# Editing a minibinder against a MarR family regulator

The target is a DNA-binding MarR family transcriptional regulator from Barrientosiimonas.

Target sequence: MPAPLPSDQELMSRLRRVMHALRHHSMAALEPYDLTPHQARAFLTISRACDDGAPMRLKDLADVLRIAPRSATEVTDALESGDLVRREPSPTDRRAMVLRVTDKGAKVAREVRAAQADQPLLATLSETDRRRLGEILGRLSTRAEATEKP

Starting binder sequence: SFRELIRELRFYLARLRRALRRARRNSSESSRRALASAFRRFERAYFEARRRARRLRRAGESSEELEDLEDFLEDVEDVYFEVEMMLYIFD

Predicted starting complex, target first:
């Protein structure tokens, strides 16, 4: 006997439960590095910009994270205190400071990315189910982007 | 003490919930900034309490007070996650 189709409310509840489990694992993965999710988001944003050859100023970080300039300074100070990030003069404008990762920061960024990519819950999916889920989520993501405000 | 720690967390949680209600009623950059500020304060205290609880559990602590703290941290995890998602995942 086939199961009845889940309602929108049941689908939302399932999505919320799965998302909570994934986020819980991501939080736990940061514990060895003494990073909060906020600090990790900022740190990995800085790291990605460095990898792309376009290191950020504090203003750029604040804009990307959509936080106040003071909040960007605070999180950067925390990352600098942990020797993950440092401020350096811009190579194209010595009056401007850009954010770069330290050697320790580069190692930590690789380890955090690897730890967060390791999602045991997603690893339970068969290849077929993973592909199907990816296709479904891709379609929903595309539709959601199309319906956002201009 | 554990009681003071839980009292501090309840203080920040109340402010977080108030900011969340305002942001839900009126989705504006101002209300988002207020929510983010309240969240950052709560997050700092929440993770400090989590570290303290983990350290004590690892050291073999088994008091009723530690259990109360762990229960409280578990109870508020949903609100933490809800606000994190609103600010940083679904923004």

All structures and binding changes here are computed predictions, not laboratory measurements.

## Mutant 1

Briefly, what do F to N at position 81, M to L at 85 and I to M at 89 do to binding?

Result: They greatly impair predicted binding. In the starting binder, F81 rests against target H20 and R23, M85 meets target M19, and I89 grazes target R23. The mutant cannot be placed reliably. Asparagine may be too small and polar to replace the ring, though no edit is tested alone.

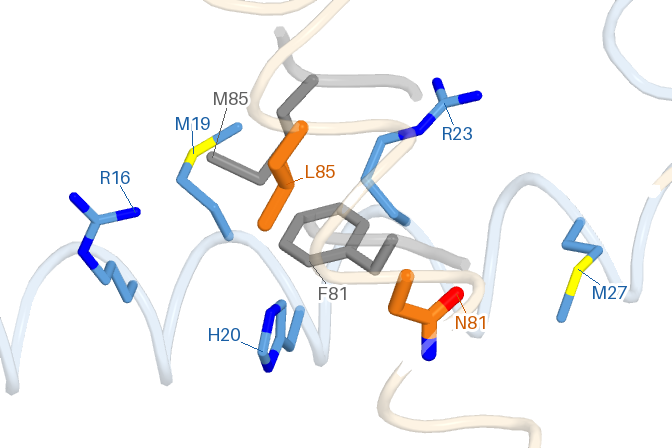
F to N at 81 and M to L at 85 near target M19, H20 and R23, with old side chains gray, new ones orange and target residues blue. Only one of the repeated predictions is pictured each time, with dashes for its possible hydrogen bonds; a bond that most other predictions lack is treated as absent in the text.

## Mutant 2

What happens to affinity with R to H at position 54, F to N at 81 and D to Y at 91?

Result: Predicted affinity falls sharply, and no dependable pose emerges. Besides the ring at 81, the binder loses the charges that pair R54 with target E31 and D91 with target R66. Any of these losses could contribute.

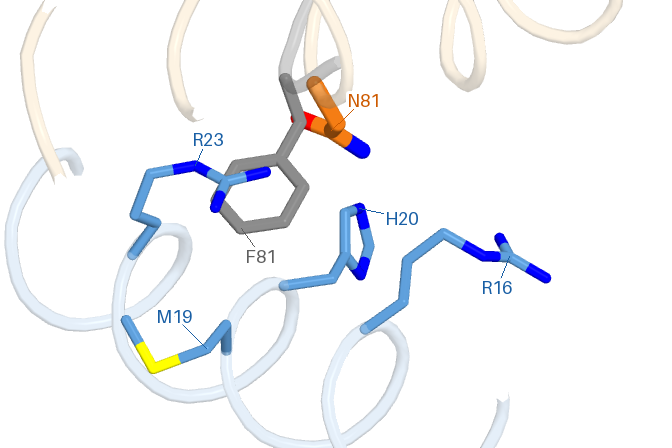
F to N at 81 near target M19, H20 and R23.

## Mutant 3

Would skipping R to I at position 40, E to Y at 43 and D to Y at 78 mean missing a better binder?

Result: No, predicted binding declines. Originally, binder R40 hydrogen-bonds to target S71, E43 lies against target T36, and D78 brushes target H20. The tyrosines may crowd the interface, but the mutant's placement is too uncertain to tell.

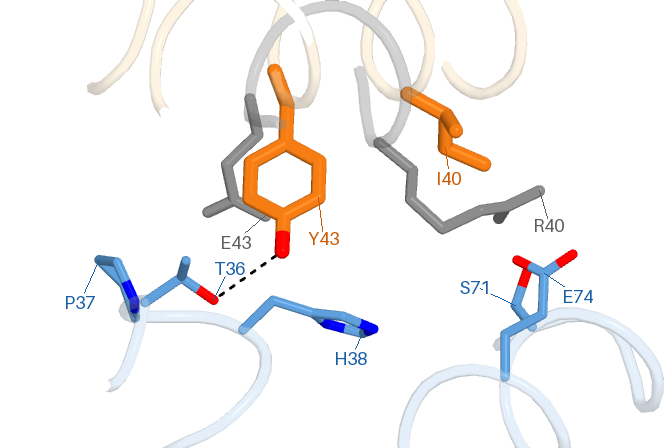
R to I at 40 and E to Y at 43 near target T36, H38 and S71.

## Mutant 4

How does binding respond to R to I at position 32, F to M at 47 and E to Q at 77?

Result: Modelled binding is much weaker, with no reliable pose. In the current lead, R32 hydrogen-bonds to the backbone of target R66, E77 to target H24, and F47 covers target M27, T36 and P37. Flexible methionine may fill that patch less well than a flat ring.

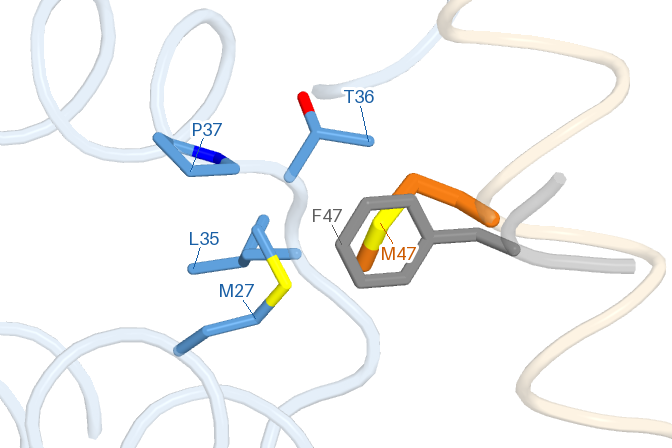
F to M at 47 near target M27, T36 and P37.

## Mutant 5

What do R to N at position 51, M to Y at 85 and D to W at 91 do to affinity?

Result: They leave predicted affinity about unchanged, so the starting design remains the current lead. Binder N51 gives up a salt bridge to target D34, Y85 still meets target M19, and W91 trades a salt bridge with target R66 for a backbone hydrogen bond. New contacts elsewhere, including binder E43 pairing with target R41, may compensate.

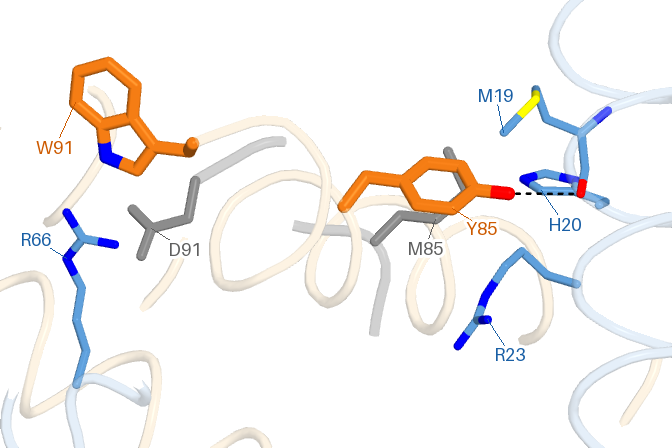
M to Y at 85 and D to W at 91 near target M19 and R66.

## Mutant 6

Suppose we drop R to N at position 54, Y to V at 80 and M to S at 85. Do we miss a better binder?

Result: No, predicted binding declines steeply, leaving no trustworthy pose. All these side chains shrink, which could strip away the binder's salt bridge to target E31 and its packing against target P37 and M19.

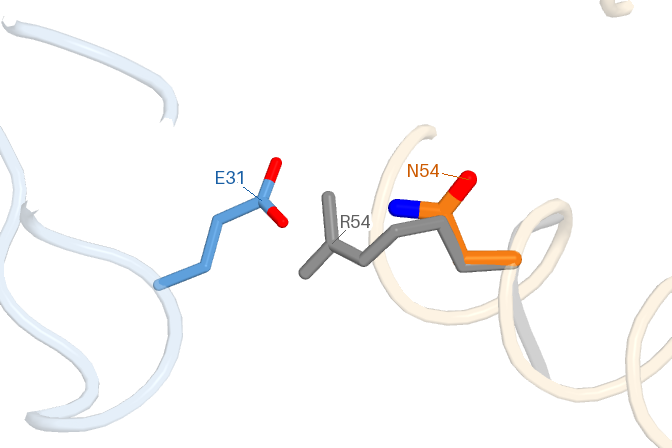
R to N at 54 near target E31, with the mutant overlaid on the earlier pose.

## Mutant 7

In brief, how do R to Q at position 32, E to R at 43 and D to L at 78 affect binding?

Result: They severely impair computed binding. In the current lead, R32 contacts target R66, E43 meets target T36, and D78 skims target H20. A long, positive side chain at 43 may be a poor fit, but there is no credible pose to check this against.

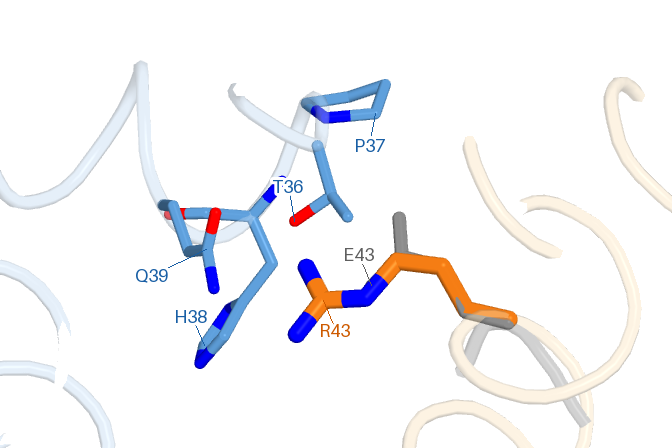
E to R at 43 near target T36 and H38, with the mutant overlaid on the earlier pose.

## Mutant 8

Where does affinity go with R to L at position 33, R to V at 40 and R to L at 44?

Result: Predicted affinity rises greatly, and all three edits are carried into the current lead. Binder L33 reaches target I67, where arginine had no lasting contact. V40 exchanges a hydrogen bond to target S71 for packing against target H38, while L44 stays peripheral.

Nearby, binder R41 gains a salt bridge to target E74, and binder E43 hydrogen-bonds to target T36 and the H38 backbone. Replacing long, charged side chains with compact nonpolar ones may let this helix settle better, though the credit belongs to the set.

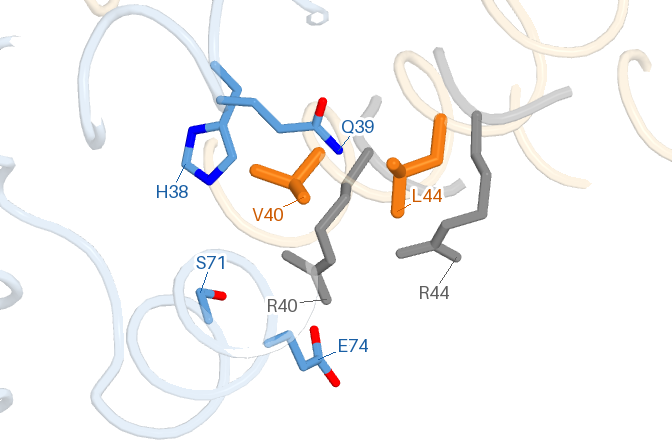
R to V at 40 and R to L at 44 near target H38, Q39, S71 and E74.

## Mutant 9

Would leaving out E to L at position 77, F to Y at 81 and M to I at 85 cost us a better binder?

Result: No, it is predicted to bind about as well as the current lead. Binder L77 reaches target M27, Y81 keeps the ring's contacts and hydrogen-bonds to target H24, and I85 touches target R23 as well as M19. The added contacts bring no clear benefit.

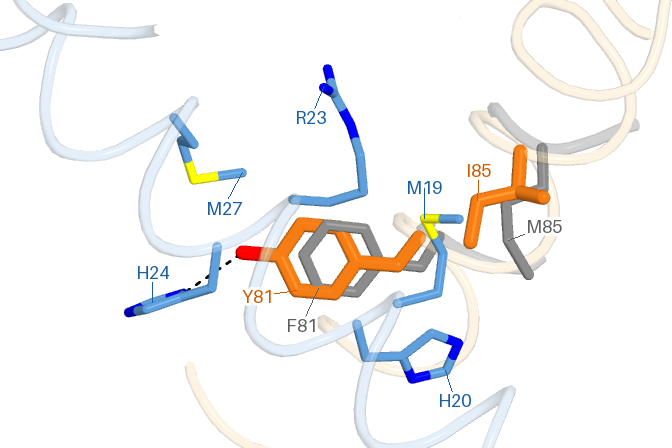
F to Y at 81 and M to I at 85 near target M19, R23 and H24.

## Mutant 10

R to A at position 52, S to D at 62 and E to Y at 84: any effect on binding?

Result: Essentially none is predicted. Binder positions 52 and 62 have no stable target contact before or after. Y84 replaces a salt bridge to target R23 with a hydrogen bond and packing, apparently an even trade.

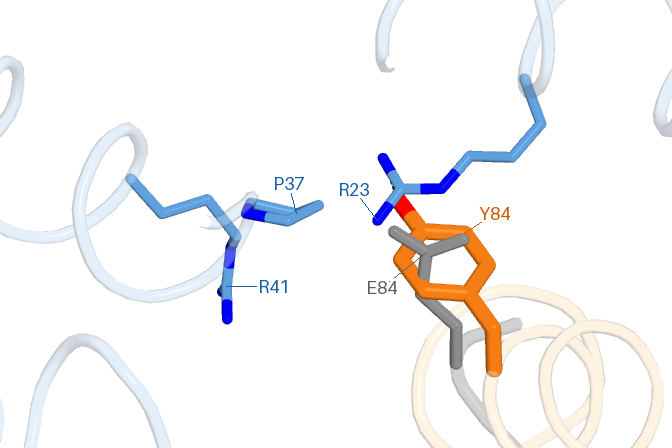
E to Y at 84 near target R23, P37 and R41.

## Mutant 11

What becomes of affinity with R to N at position 41, F to W at 81 and M to V at 85?

Result: Predicted affinity falls. Binder N41 loses the salt bridge to target E74, and V85 no longer holds target M19. W81 keeps target H20 and R23 but lets go of H24 and M27. Lost charge pairing and thinner packing are both plausible causes.

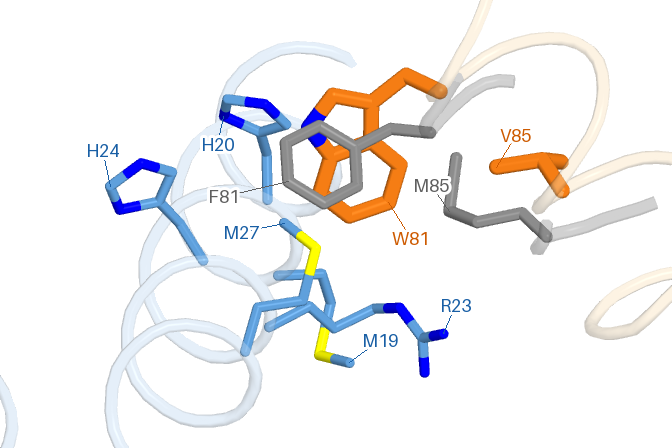
F to W at 81 and M to V at 85 near target M19, H20 and R23.

## Mutant 12

If we pass over E to D at position 43, E to F at 77 and F to W at 81, do we miss a better binder?

Result: Yes, it is predicted to bind better, and these edits join the current lead. The pose shifts, and the shorter binder D43 keeps the hydrogen bond to target T36. Where E77 only grazed the target, F77 lies against target H24, M27 and P37, while W81 covers target M19, H20 and R23.

W81 also appears in the losing mutant 11, so context seems to matter. Here F77 may take over the surface that position 81 vacates.

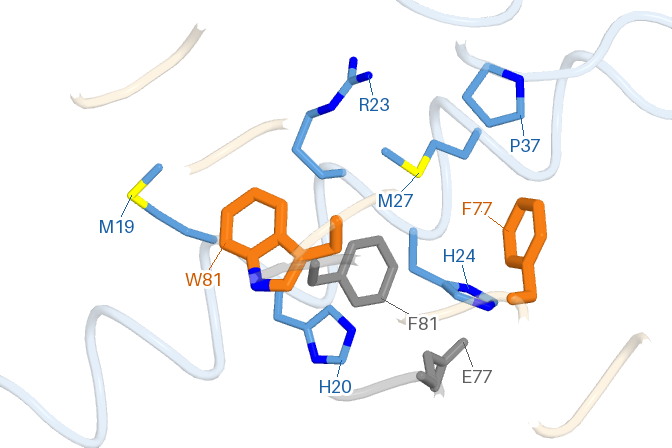
F to W at 81 and E to F at 77 near target M19, H20, R23, H24, M27 and P37.

## Mutant 13

Briefly, what do S to N at position 28, S to N at 37 and E to Y at 84 mean for binding?

Result: Modelled binding is about the same. Binder N28 stays clear of the target, while N37 gains hydrogen bonds to target S71 and the A68 backbone. Y84 gives up salt bridges to target R23 and R41, instead hydrogen-bonding to that R41 and leaning on target P37 and H38. Gains and losses may cancel.

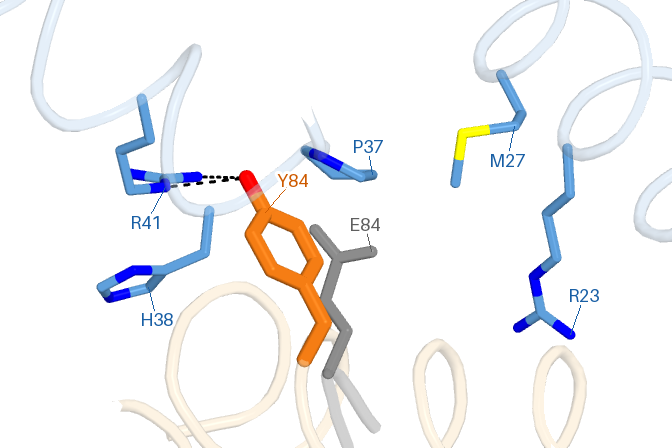
E to Y at 84 near target R23, P37, H38 and R41.

## Mutant 14

What do R to K at position 41, E to D at 61 and E to Y at 84 do to affinity?

Result: They lower predicted affinity. Binder K41 keeps the salt bridge to target E74 but sits near the like charge of target R70. Y84 trades its salt bridges for packing alone, and D61 stays off the interface. Poorer charge matching may explain the decline.

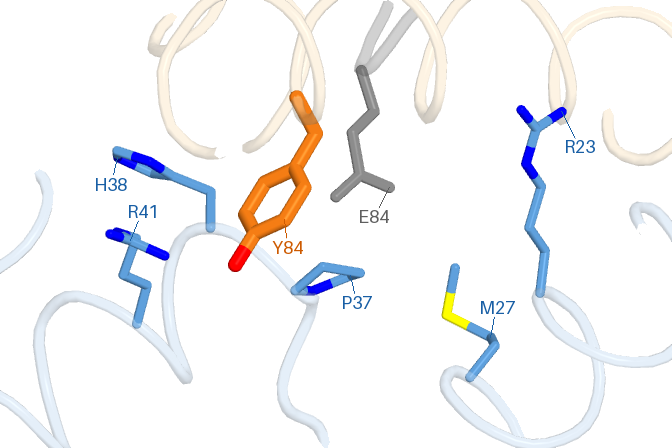
E to Y at 84 near target M27, P37, H38 and R41.

## Mutant 15

Would setting aside S to N at position 37, R to K at 41 and E to Y at 84 forfeit a better binder?

Result: No, its expected binding roughly matches the current lead's. Binder K41 still lies near target R70, but N37 hydrogen-bonds to target A68 and S71, and Y84 to target R41. N37 may offset a cost seen in mutant 14, although position 61 also differs and the pose shifts.

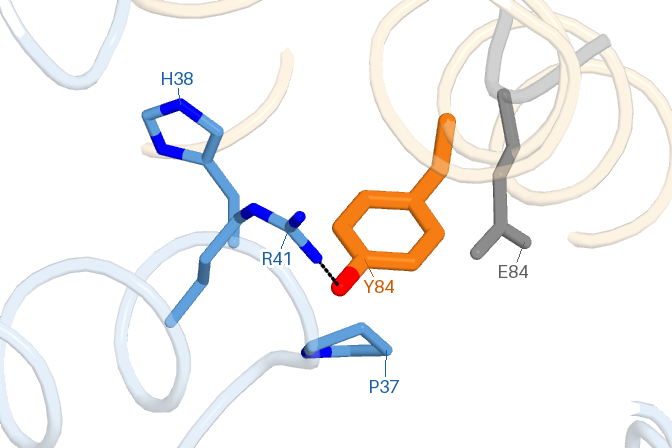
E to Y at 84 near target P37, H38 and R41, with the old binder overlaid on the new pose.

## Mutant 16

How does binding fare with F to T at position 47, R to Y at 54 and D to T at 78?

Result: Predicted binding is far weaker, and the pose is uncertain. In the current lead, F47 rests on target T36 and Q39, R54 pairs with target E31 and D34, and D78 hydrogen-bonds to target H20. Removing the ring and both charges probably loosens several anchors at once.

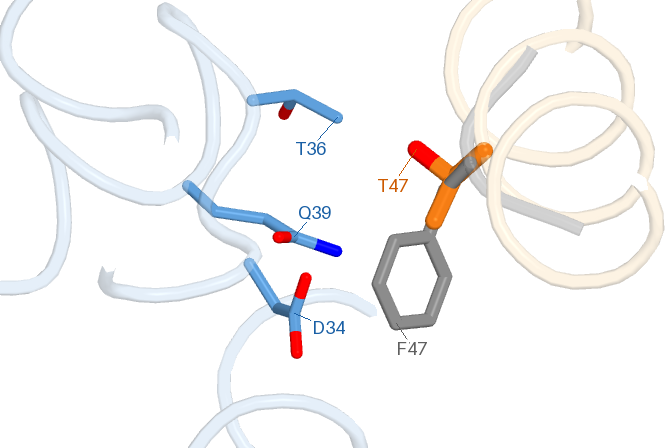
F to T at 47 near target T36 and Q39, with the mutant overlaid on the earlier pose.

## Mutant 17

What happens to affinity with V to A at position 40, Y to L at 46 and F to L at 47?

Result: Computed affinity drops sharply, with no dependable placement. In the current lead, V40 meets target S71, Y46 brushes target T36, and F47 covers target T36 and Q39. The replacements are nonpolar but smaller, suggesting that size and shape matter here.

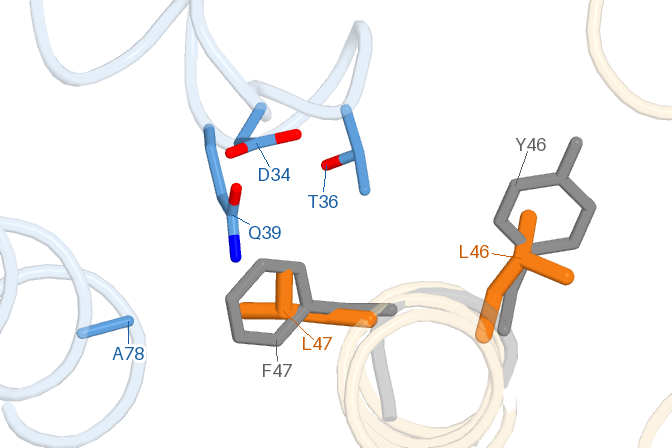
F to L at 47 and Y to L at 46 near target T36 and Q39, with the mutant overlaid on the earlier pose.

## What does this target want from a binder?

The best design is mutant 12, predicted to bind far better than the start. It carries L33, V40 and L44 from mutant 8, plus D43, F77 and W81.

Final binder sequence: SFRELIRELRFYLARLRRALRRARRNSSESSRLALASAFVRFDLAYFEARRRARRLRRAGESSEELEDLEDFLEDVFDVYWEVEMMLYIFD

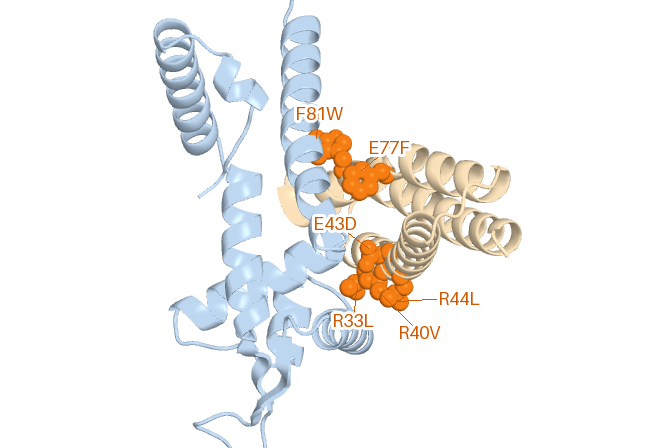
The final complex, with the target pale blue, the binder pale orange and side chains that differ from the start as orange spheres.

On the binder's second helix, the predictions favor nonpolar residues over arginines at 33, 40 and 44, taken as a group. They also favor an acidic hydrogen-bond acceptor at 43 and phenylalanine at 47, both against target T36. Arginine suits position 41, facing target E74, and position 54, facing target E31 and D34.

On the third helix, they favor aromatic rings at 77, 80 and 81, covering target M19, H20, R23, H24, M27 and P37. Binder D78 hydrogen-bonds to target H20, and E84 pairs with target R23 and R41, though tyrosine at 84 is often tolerated.

The predictions argue against replacing binder F47, R54 or D78, removing the ring at 81, or shrinking 85 to serine or valine. Every mutant that does so fares worse, but always alongside other edits, so individual blame remains an inference.